The target is N-succinylamino acid racemase.

Target sequence: MKLSGVELRRVQMPLVAPFRTSFGTQSVRELLLLRAVTPAGEGWGECVTMAGPLYSSEYNDGAEHVLRHYLIPALLAAEDITAAKVTPLLAKFKGHRMAKGALEMAVLDAELRAHERSFAAELGSVRDSVPCGVSVGIMDTIPQLLDVVGGYLDEGYVRIKLKIEPGWDVEPVRAVRERFGDDVLLQVDANTAYTLGDAPQLARLDPFGLLLIEQPLEEEDVLGHAELARRIQTPICLDESIVSARAAADAIKLGAVQIVNIKPGRVGGYLEARRVHDVCAAHGIPVWCGGMIETGLGRAANVALASLPNFTLPGDTSASDRFYKTDITEPFVLSGGHLPVPTGPGLGVAPIPELLDEVTTAKVWIGS

Starting binder sequence: MSPDDFTPEELRELKSRHLFTAARYVMDAGGDAEMLATAKRILRLTRKAFATRSLAAFQELRDFLDSL

Modelled complex:
Amino acid sequence: MKLSGVELRRVQMPLVAPFRTSFGTQSVRELLLLRAVTPAGEGWGECVTMAGPLYSSEYNDGAEHVLRHYLIPALLAAEDITAAKVTPLLAKFKGHRMAKGALEMAVLDAELRAHERSFAAELGSVRDSVPCGVSVGIMDTIPQLLDVVGGYLDEGYVRIKLKIEPGWDVEPVRAVRERFGDDVLLQVDANTAYTLGDAPQLARLDPFGLLLIEQPLEEEDVLGHAELARRIQTPICLDESIVSARAAADAIKLGAVQIVNIKPGRVGGYLEARRVHDVCAAHGIPVWCGGMIETGLGRAANVALASLPNFTLPGDTSASDRFYKTDITEPFVLSGGHLPVPTGPGLGVAPIPELLDEVTTAKVWIGS
Amino acid sequence: MSPDDFTPEELRELKSRHLFTAARYVMDAGGDAEMLATAKRILRLTRKAFATRSLAAFQELRDFLDSL
Repeated sequence: MKLSGVELRRVQMPLVAPFRTSFGTQSVRELLLLRAVTPAGEGWGECVTMAGPLYSSEYNDGAEHVLRHYLIPALLAAEDITAAKVTPLLAKFKGHRMAKGALEMAVLDAELRAHERSFAAELGSVRDSVPCGVSVGIMDTIPQLLDVVGGYLDEGYVRIKLKIEPGWDVEPVRAVRERFGDDVLLQVDANTAYTLGDAPQLARLDPFGLLLIEQPLEEEDVLGHAELARRIQTPICLDESIVSARAAADAIKLGAVQIVNIKPGRVGGYLEARRVHDVCAAHGIPVWCGGMIETGLGRAANVALASLPNFTLPGDTSASDRFYKTDITEPFVLSGGHLPVPTGPGLGVAPIPELLDEVTTAKVWIGS
Repeated sequence: MSPDDFTPEELRELKSRHLFTAARYVMDAGGDAEMLATAKRILRLTRKAFATRSLAAFQELRDFLDSL
């Protein structure tokens, strides 16, 4: 199909509560949405960059610049595009995986809508619904933490993830185990906040039966993670370090990872996310689908991805109301601890025009 | 086999395997209360075995897993 153009939107969506991690506190989700337009129809993509380069080197202003001046023009110049062609057409541009992933997502949604095919069917879904974990931010006090965790367990979430940092790690984990017992799936996420010298502190988590510790060290220190894996009992999950199927294969070969958190934007799109899934499956490495506080657009695609066979741990595919009072699509509602896998063409959801316009702060058309 | 016969790495790998088995039951349950109860029991037995390091606790865990 020929790309006619792309509408690029900036959106700001207030969160239901501040979300604190080791790299900061977020109260508003700022992100970019893409609408790819072809003669056969349109498709939506979500760029999961943040306002600043705090999770990774990508951020909203940089992603918009690259999309407007390099990535979208390259696709407009192509005679014929498919989702599979996006990566090779953009290969000459270094990095910018989240921006590239958003553009691929929009093209894939348009292509699948035109063929009456869902994301889930295209990716290889084997489930009609996915069980949901939930991410719990760093809190000011243990009583506050226990109230929040208890609330999520009462809602039916099947796995609790606690954000941690130096000074907020062992005590929160102990408190959750003492209050809620041994039969809760529990894991922690450091978002690169530790160093290898902190191994003795992290080993104090060993008695608590954690499913995993996510990205304890900085993203480039893959060998440090391999060493840490020999010093602690909690299995190491990599997030920030895994930017491609090759990065996953390398980390596995080095013994640096026992679980992979797959985030489609971090790896450059849903097609590469499937390749990461398949590499991990071939090596017996479990995966789960991480979150970047997506709207209902990215949530739909992530739920579809999380329904593939090697997603054997509950993901951060939480309900819409975990983060948003009002989403831009029909909300994803938790039922029995699960979200349904969308079965409609493409994403199976679309923005509700009045809700999208309410949160849009800027838009621009790039095209013919 | 006694827990004292395993290296620290072997014990870590064994613990992780059992926790992942529990998570797999959660993933496959689809709301099935018996599968969720099985996942919870694997979690409790795993925690007990690795906290106590006793042969009896490891045998109880192994016997339950073998019964599945």

Every structure and outcome here is a computed prediction, with nothing measured at the bench.

Step 1 puts p.Arg12Met, p.Ser16Asp and p.Leu43Trp into the binder, and compared with the starting design, the prediction is far worse. Originally, Arg12 rests against the target's Gln233, Ser16 grazes its Gln233 and Pro235, and Leu43 sits against its Asp183 and Leu185. Afterward, the binder cannot be placed reliably. Tryptophan may be too bulky for the leucine's spot, but any of the substitutions could be responsible.

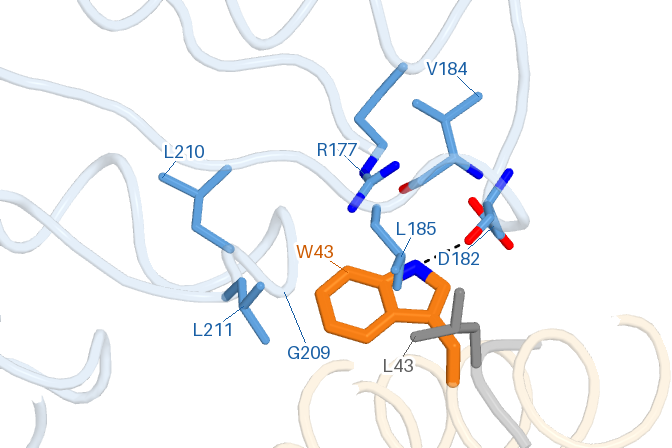
The p.Leu43Trp site near target Asp182, Val184 and Leu185, with the old side chain in gray, the new one in orange and target residues in blue. Here and below, any dashes link polar atoms that lie close in one sampled model; the text goes by what most predictions agree on, which may be fewer bonds.

In step 2, p.Arg24Ala, p.Lys40Met and p.Arg47Lys make for a far worse predicted binder. Binder position 24 still brushes target Thr312, and position 40 still meets target Asp183. Lys47 keeps the arginine's salt bridge to target Asp182 but loses its contact with target Phe208 and its hydrogen bonds to the backbone there and at Pro207. Those losses may matter, as may removing Lys40's positive charge beside an acidic loop.

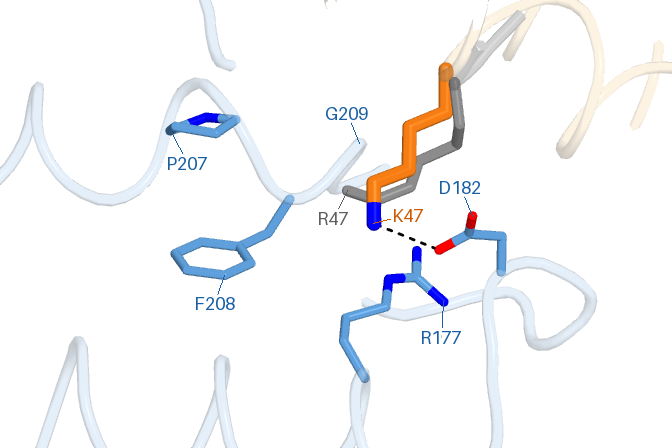
The p.Arg47Lys site with target Arg177, Asp182, Pro207 and Phe208.

Step 3 combines p.Lys15Glu, p.Phe20Glu and p.Leu43Phe, and predicted binding heads sharply downward. In the starting design, Lys15 hydrogen-bonds to the backbone of target Asp206, while Phe20 nestles against target Pro235, Ile259 and Pro286. The variant has no dependable docked arrangement. Putting a charge on that hydrophobic patch is a plausible cause, though it is not tested alone.

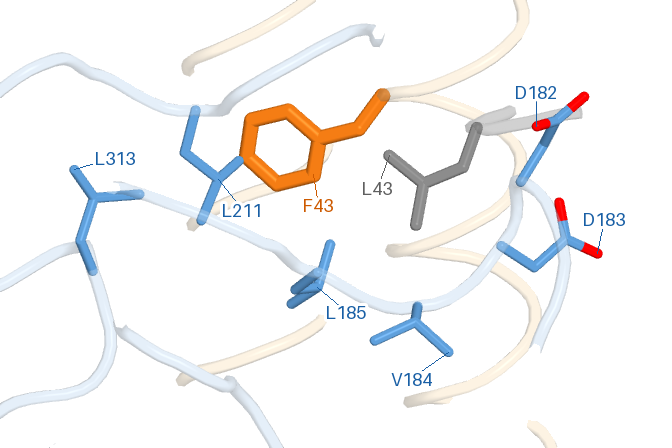
The p.Leu43Phe site with target Asp183, Leu185 and Leu211.

Step 4 tests p.Asp28Gln against the starting design, and the prediction comes back worse. Asp28, on the binder's first helix, forms a salt bridge with target Arg127, whereas neutral glutamine finds no lasting partner. Since nothing else is substituted, the charge pair appears to be useful.

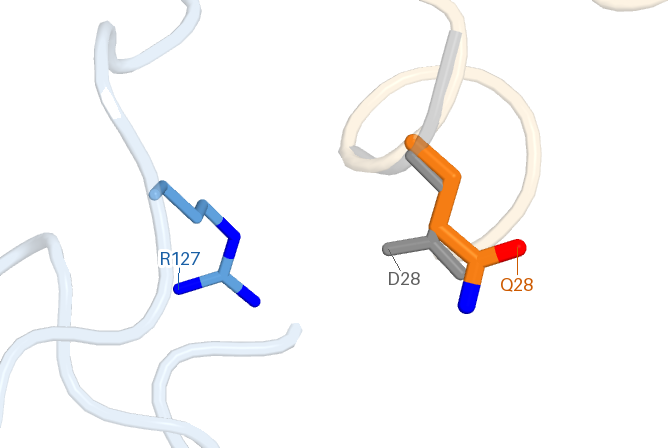
The p.Asp28Gln site beside target Arg127.

In step 5, p.Leu43His makes for a far worse binder in the prediction. On the second helix, histidine keeps the contact with target Leu185, gives up target Asp183 and hydrogen-bonds to the backbone of target Asp182. The binder's Phe20 also reaches target Leu313. These gains do not compensate, which suggests that leucine's shape and hydrophobicity suit this spot better than a polar ring does.

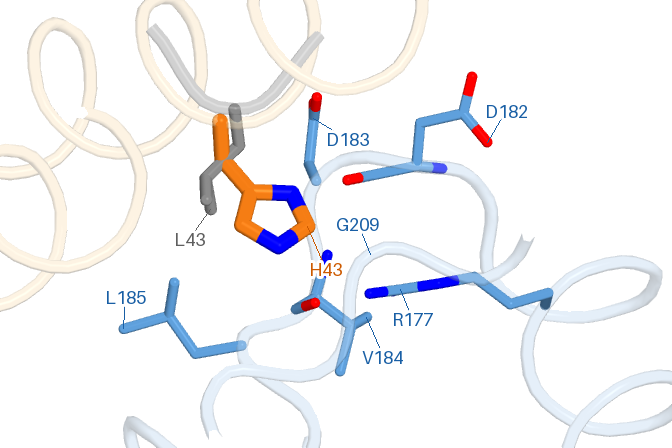
The p.Leu43His site with target Asp182, Asp183 and Leu185.

Step 6 brings p.Arg12Tyr, p.Ala23Asn and p.Met27Asp, and the direction for predicted binding is steeply down. Before the change, Ala23 lies against target Leu185, and Met27 spans target Pro131, Thr312, Leu313 and Pro314. No trustworthy placement emerges afterward. Polar replacements probably suit these largely nonpolar surfaces poorly, although replacing Arg12 beside target Gln233 may contribute.

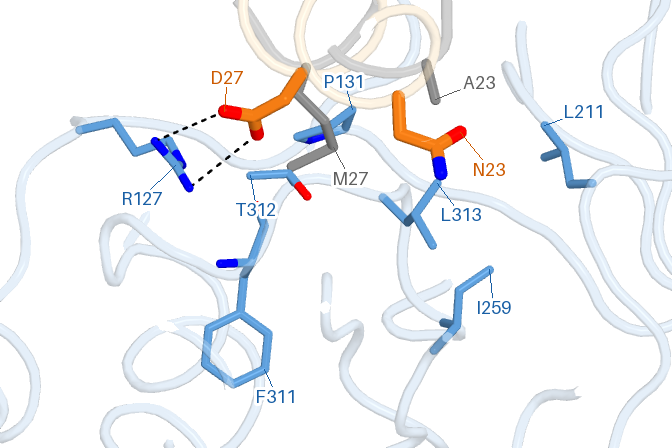
The p.Met27Asp and p.Ala23Asn sites with target Pro131, Leu211, Thr312 and Leu313.

Step 7 sets p.Ser16Glu, p.Thr38Leu and p.Ala56Arg against the starting design, with a worse predicted result. Glu16 leans on target Pro235, which serine only skims, while binder positions 38 and 56 have no stable target contact before or after. The contacts do not explain the decline.

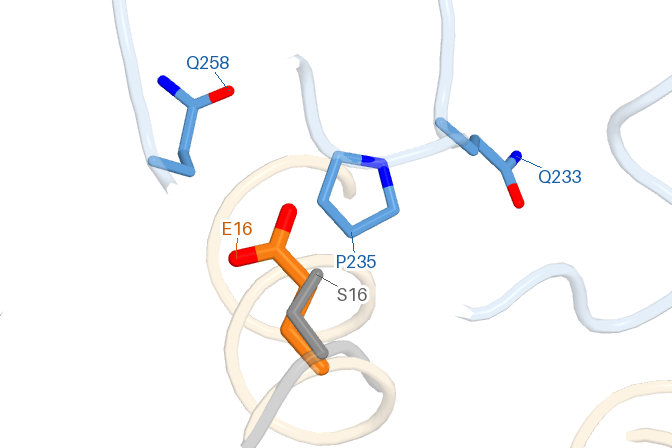
The p.Ser16Glu site with target Gln233, Pro235 and Gln258.

In step 8, p.Glu13Arg, p.Ser16Arg and p.Thr52Ser make for an essentially unchanged predicted binder. Arg16 settles against target Pro235 and Gln258, while binder positions 13 and 52 stay out of steady contact. Elsewhere, Arg12 picks up target Arg230 and Arg44 picks up target Asp182. Extra contacts need not bring improvement, and the starting design remains the best design so far.

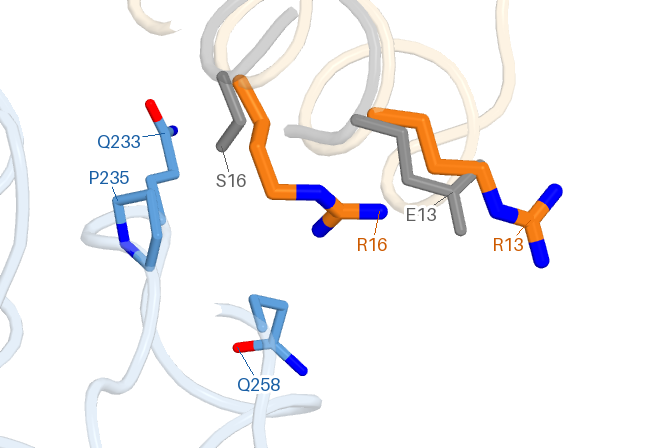
The p.Ser16Arg and p.Glu13Arg sites with target Gln233, Pro235 and Gln258.

Step 9 is p.Lys15His, and predicted binding moves upward. This first-helix position trades its hydrogen bond to the backbone of target Asp206 for contact with target Gln233. A compact ring may sit more comfortably against that loop than a long, flexible lysine. The substitution is carried forward in the best design so far.

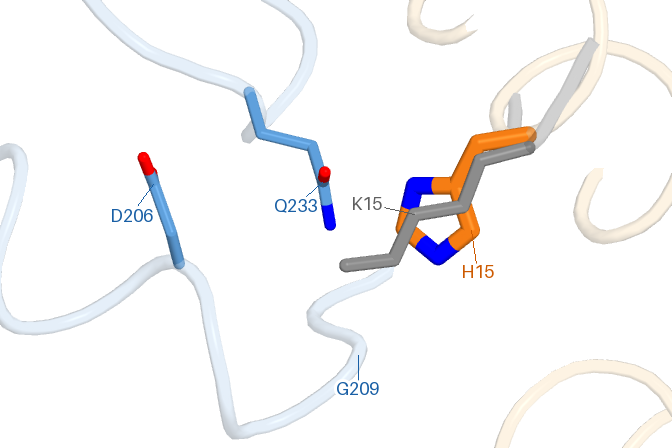
The p.Lys15His site with target Asp206, Gly209 and Gln233.

Step 10 tries p.Met27Leu, p.Asp28Glu and p.Lys40Asn, and relative to the best design so far, the prediction is far worse. Glu28 preserves the salt bridge to target Arg127, and Asn40 still touches target Asp183. Leu27 meets target Arg127, Pro131 and Thr312 but misses Leu313 and Pro314. Other contacts shift too, with the binder's Arg12 moving from target Gln233 to Ala229. Branched leucine may lack methionine's reach, but, as in step 2, position 40 also loses its charge.

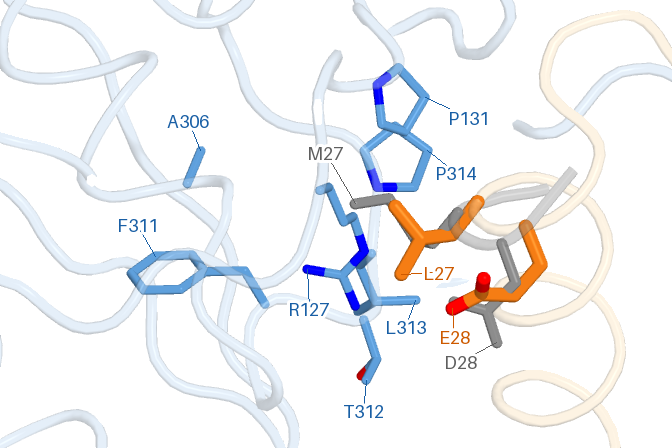
The p.Met27Leu and p.Asp28Glu sites with target Arg127, Pro131, Leu313 and Pro314.

In step 11, p.Ser16Ala, p.Ala33Pro and p.Leu65Met make for a better predicted binder. Ala16 turns a glancing touch on target Pro235 into firmer contact, while Pro33 and Met65, like their predecessors, have no steady target partner. In addition, Arg12 hydrogen-bonds to the backbone of target Arg230, Leu19 meets target Pro235 and Ala23 meets target Leu211. Alanine favors helices and may help seat this one, though its share of the gain is unknown. All three substitutions are kept.

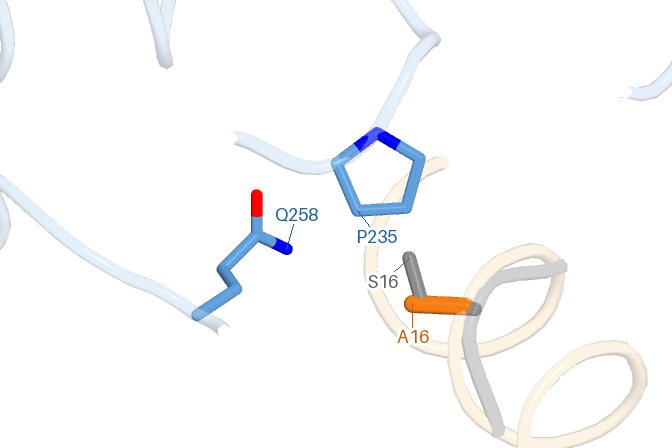
The p.Ser16Ala site with target Pro235 and Gln258.

Step 12 adds p.His18Ser, p.Leu36Ile and p.Gln59Val, and the direction for predicted binding is up. These positions, one on each helix, make no sustained target contact in either form, so the effect is presumably indirect. The binder's His15 gains a hydrogen bond to the backbone of target Leu210 and contact with target Pro235, which Ala16 and Leu19 relinquish. Leu19 now meets target Gly209, and Arg47 stops pressing against the like-charged target Arg177. All three substitutions join the best design so far.

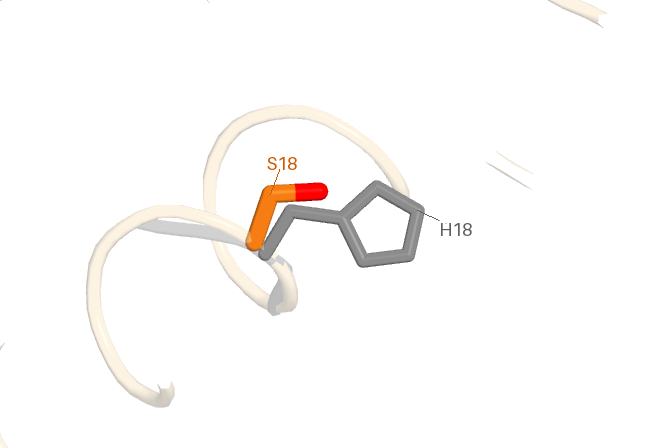
The p.His18Ser site, with no target residue near enough to be drawn.

Step 13 compares p.Phe20Trp with the best design so far, and the prediction is worse. Tryptophan retains target Ile259 and Pro286 but exchanges target Leu211 and Pro235 for Gln258. Farther along the helix, Ala23 loses target Leu211, and Met27 loses both its packing and its backbone hydrogen bond with target Arg127. The larger ring seems to nudge the helix out of its seat.

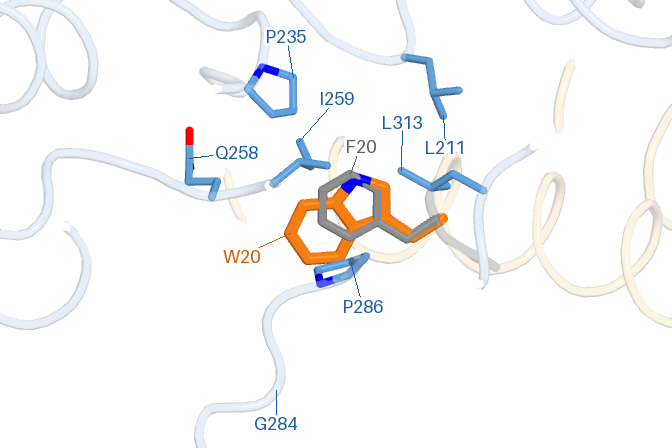
The p.Phe20Trp site with target Leu211, Pro235, Gln258, Ile259 and Pro286.

In step 14, p.Arg47Met makes for a binder predicted to be about the same. Methionine lies against target Arg177, Asp182 and Phe208, without the salt bridge to Asp182 or the hydrogen bond to the target's Pro207 backbone. The binder's Arg44 also loses its packing against target Asp183. Removing a positive charge near target Arg177 may offset these losses. The substitution is not kept.

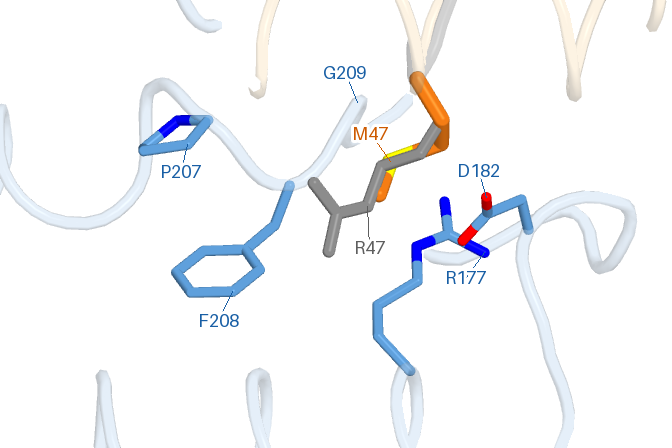
The p.Arg47Met site with target Arg177, Asp182, Pro207 and Phe208.

Step 15 combines p.Phe20Tyr, p.Lys40Arg and p.Phe50Met, and predicted binding moves downward. Tyr20 hydrogen-bonds to the backbone of target Gln258 but leaves target Leu211 and Pro235. Arg40 stays on target Asp183, and position 50 shifts from target Gln233 to Pro207 and Gly209. The binder's His15 and Ala51 gain hydrogen bonds to the target backbone, yet Ala23 again loses target Leu211 and Met27 its hydrogen bond to target Arg127. The resemblance to step 13 points toward position 20, without proving it responsible.

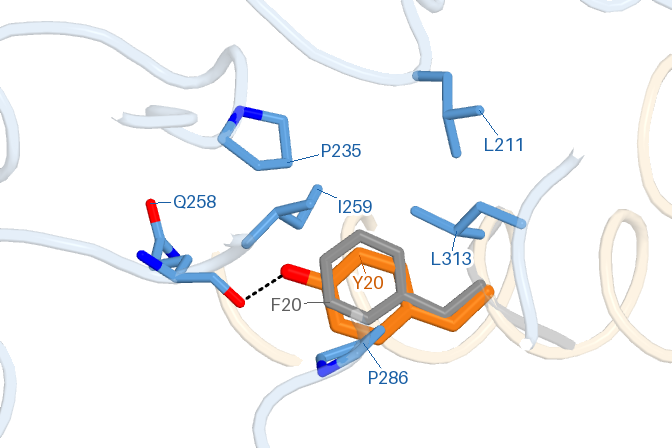
The p.Phe20Tyr site with target Leu211, Pro235, Gln258, Ile259 and Pro286.

The best design overall comes from step 12 and carries p.Lys15His, p.Ser16Ala, p.His18Ser, p.Ala33Pro, p.Leu36Ile, p.Gln59Val and p.Leu65Met. It is predicted to be far better than the start, and its interface is modelled with confidence.

Final binder sequence: MSPDDFTPEELRELHARSLFTAARYVMDAGGDPEMIATAKRILRLTRKAFATRSLAAFVELRDFMDSL

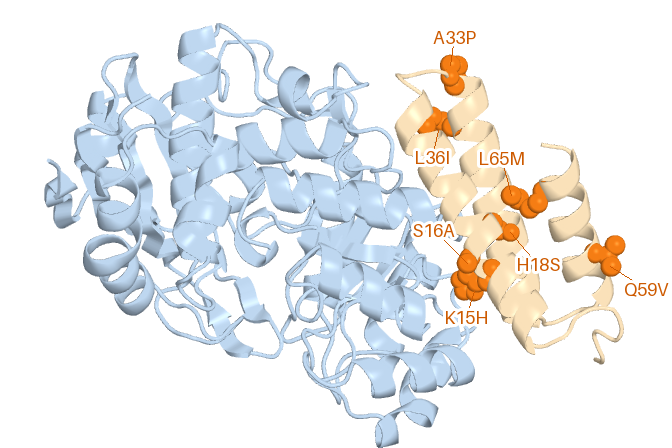
The whole final complex, with the target in pale blue, the binder in pale orange and side chains that differ from the start as orange spheres.

Against this target, the predictions favor a first helix with a closely fitted hydrophobic face. Phe20 covers target Leu211, Pro235, Ile259 and Pro286, while Leu19 lines the target loop from Gly209 to Leu211. Small Ala23 and Val26 meet target Leu185, and flexible Met27 reaches from target Pro131 to Pro314. Flanking that face, the predictions prefer histidine to lysine at position 15, near target Gln233, and an acidic residue at position 28 to pair with target Arg127. Alanine at position 16 belongs to an improved design, though it is never tested alone.

On the second helix, they favor leucine at position 43 against target Leu185. Lys40 and Arg44 offer positive charges beside target Asp183, although their individual worth is unresolved, and position 47 accepts either arginine or methionine. The clearest things to avoid are histidine at 43, tryptophan at 20 and losing the charge at 28. Combined substitutions also caution, less directly, against polar or charged side chains on the hydrophobic face, and a new hydrogen bond does not reliably repay lost nonpolar contact.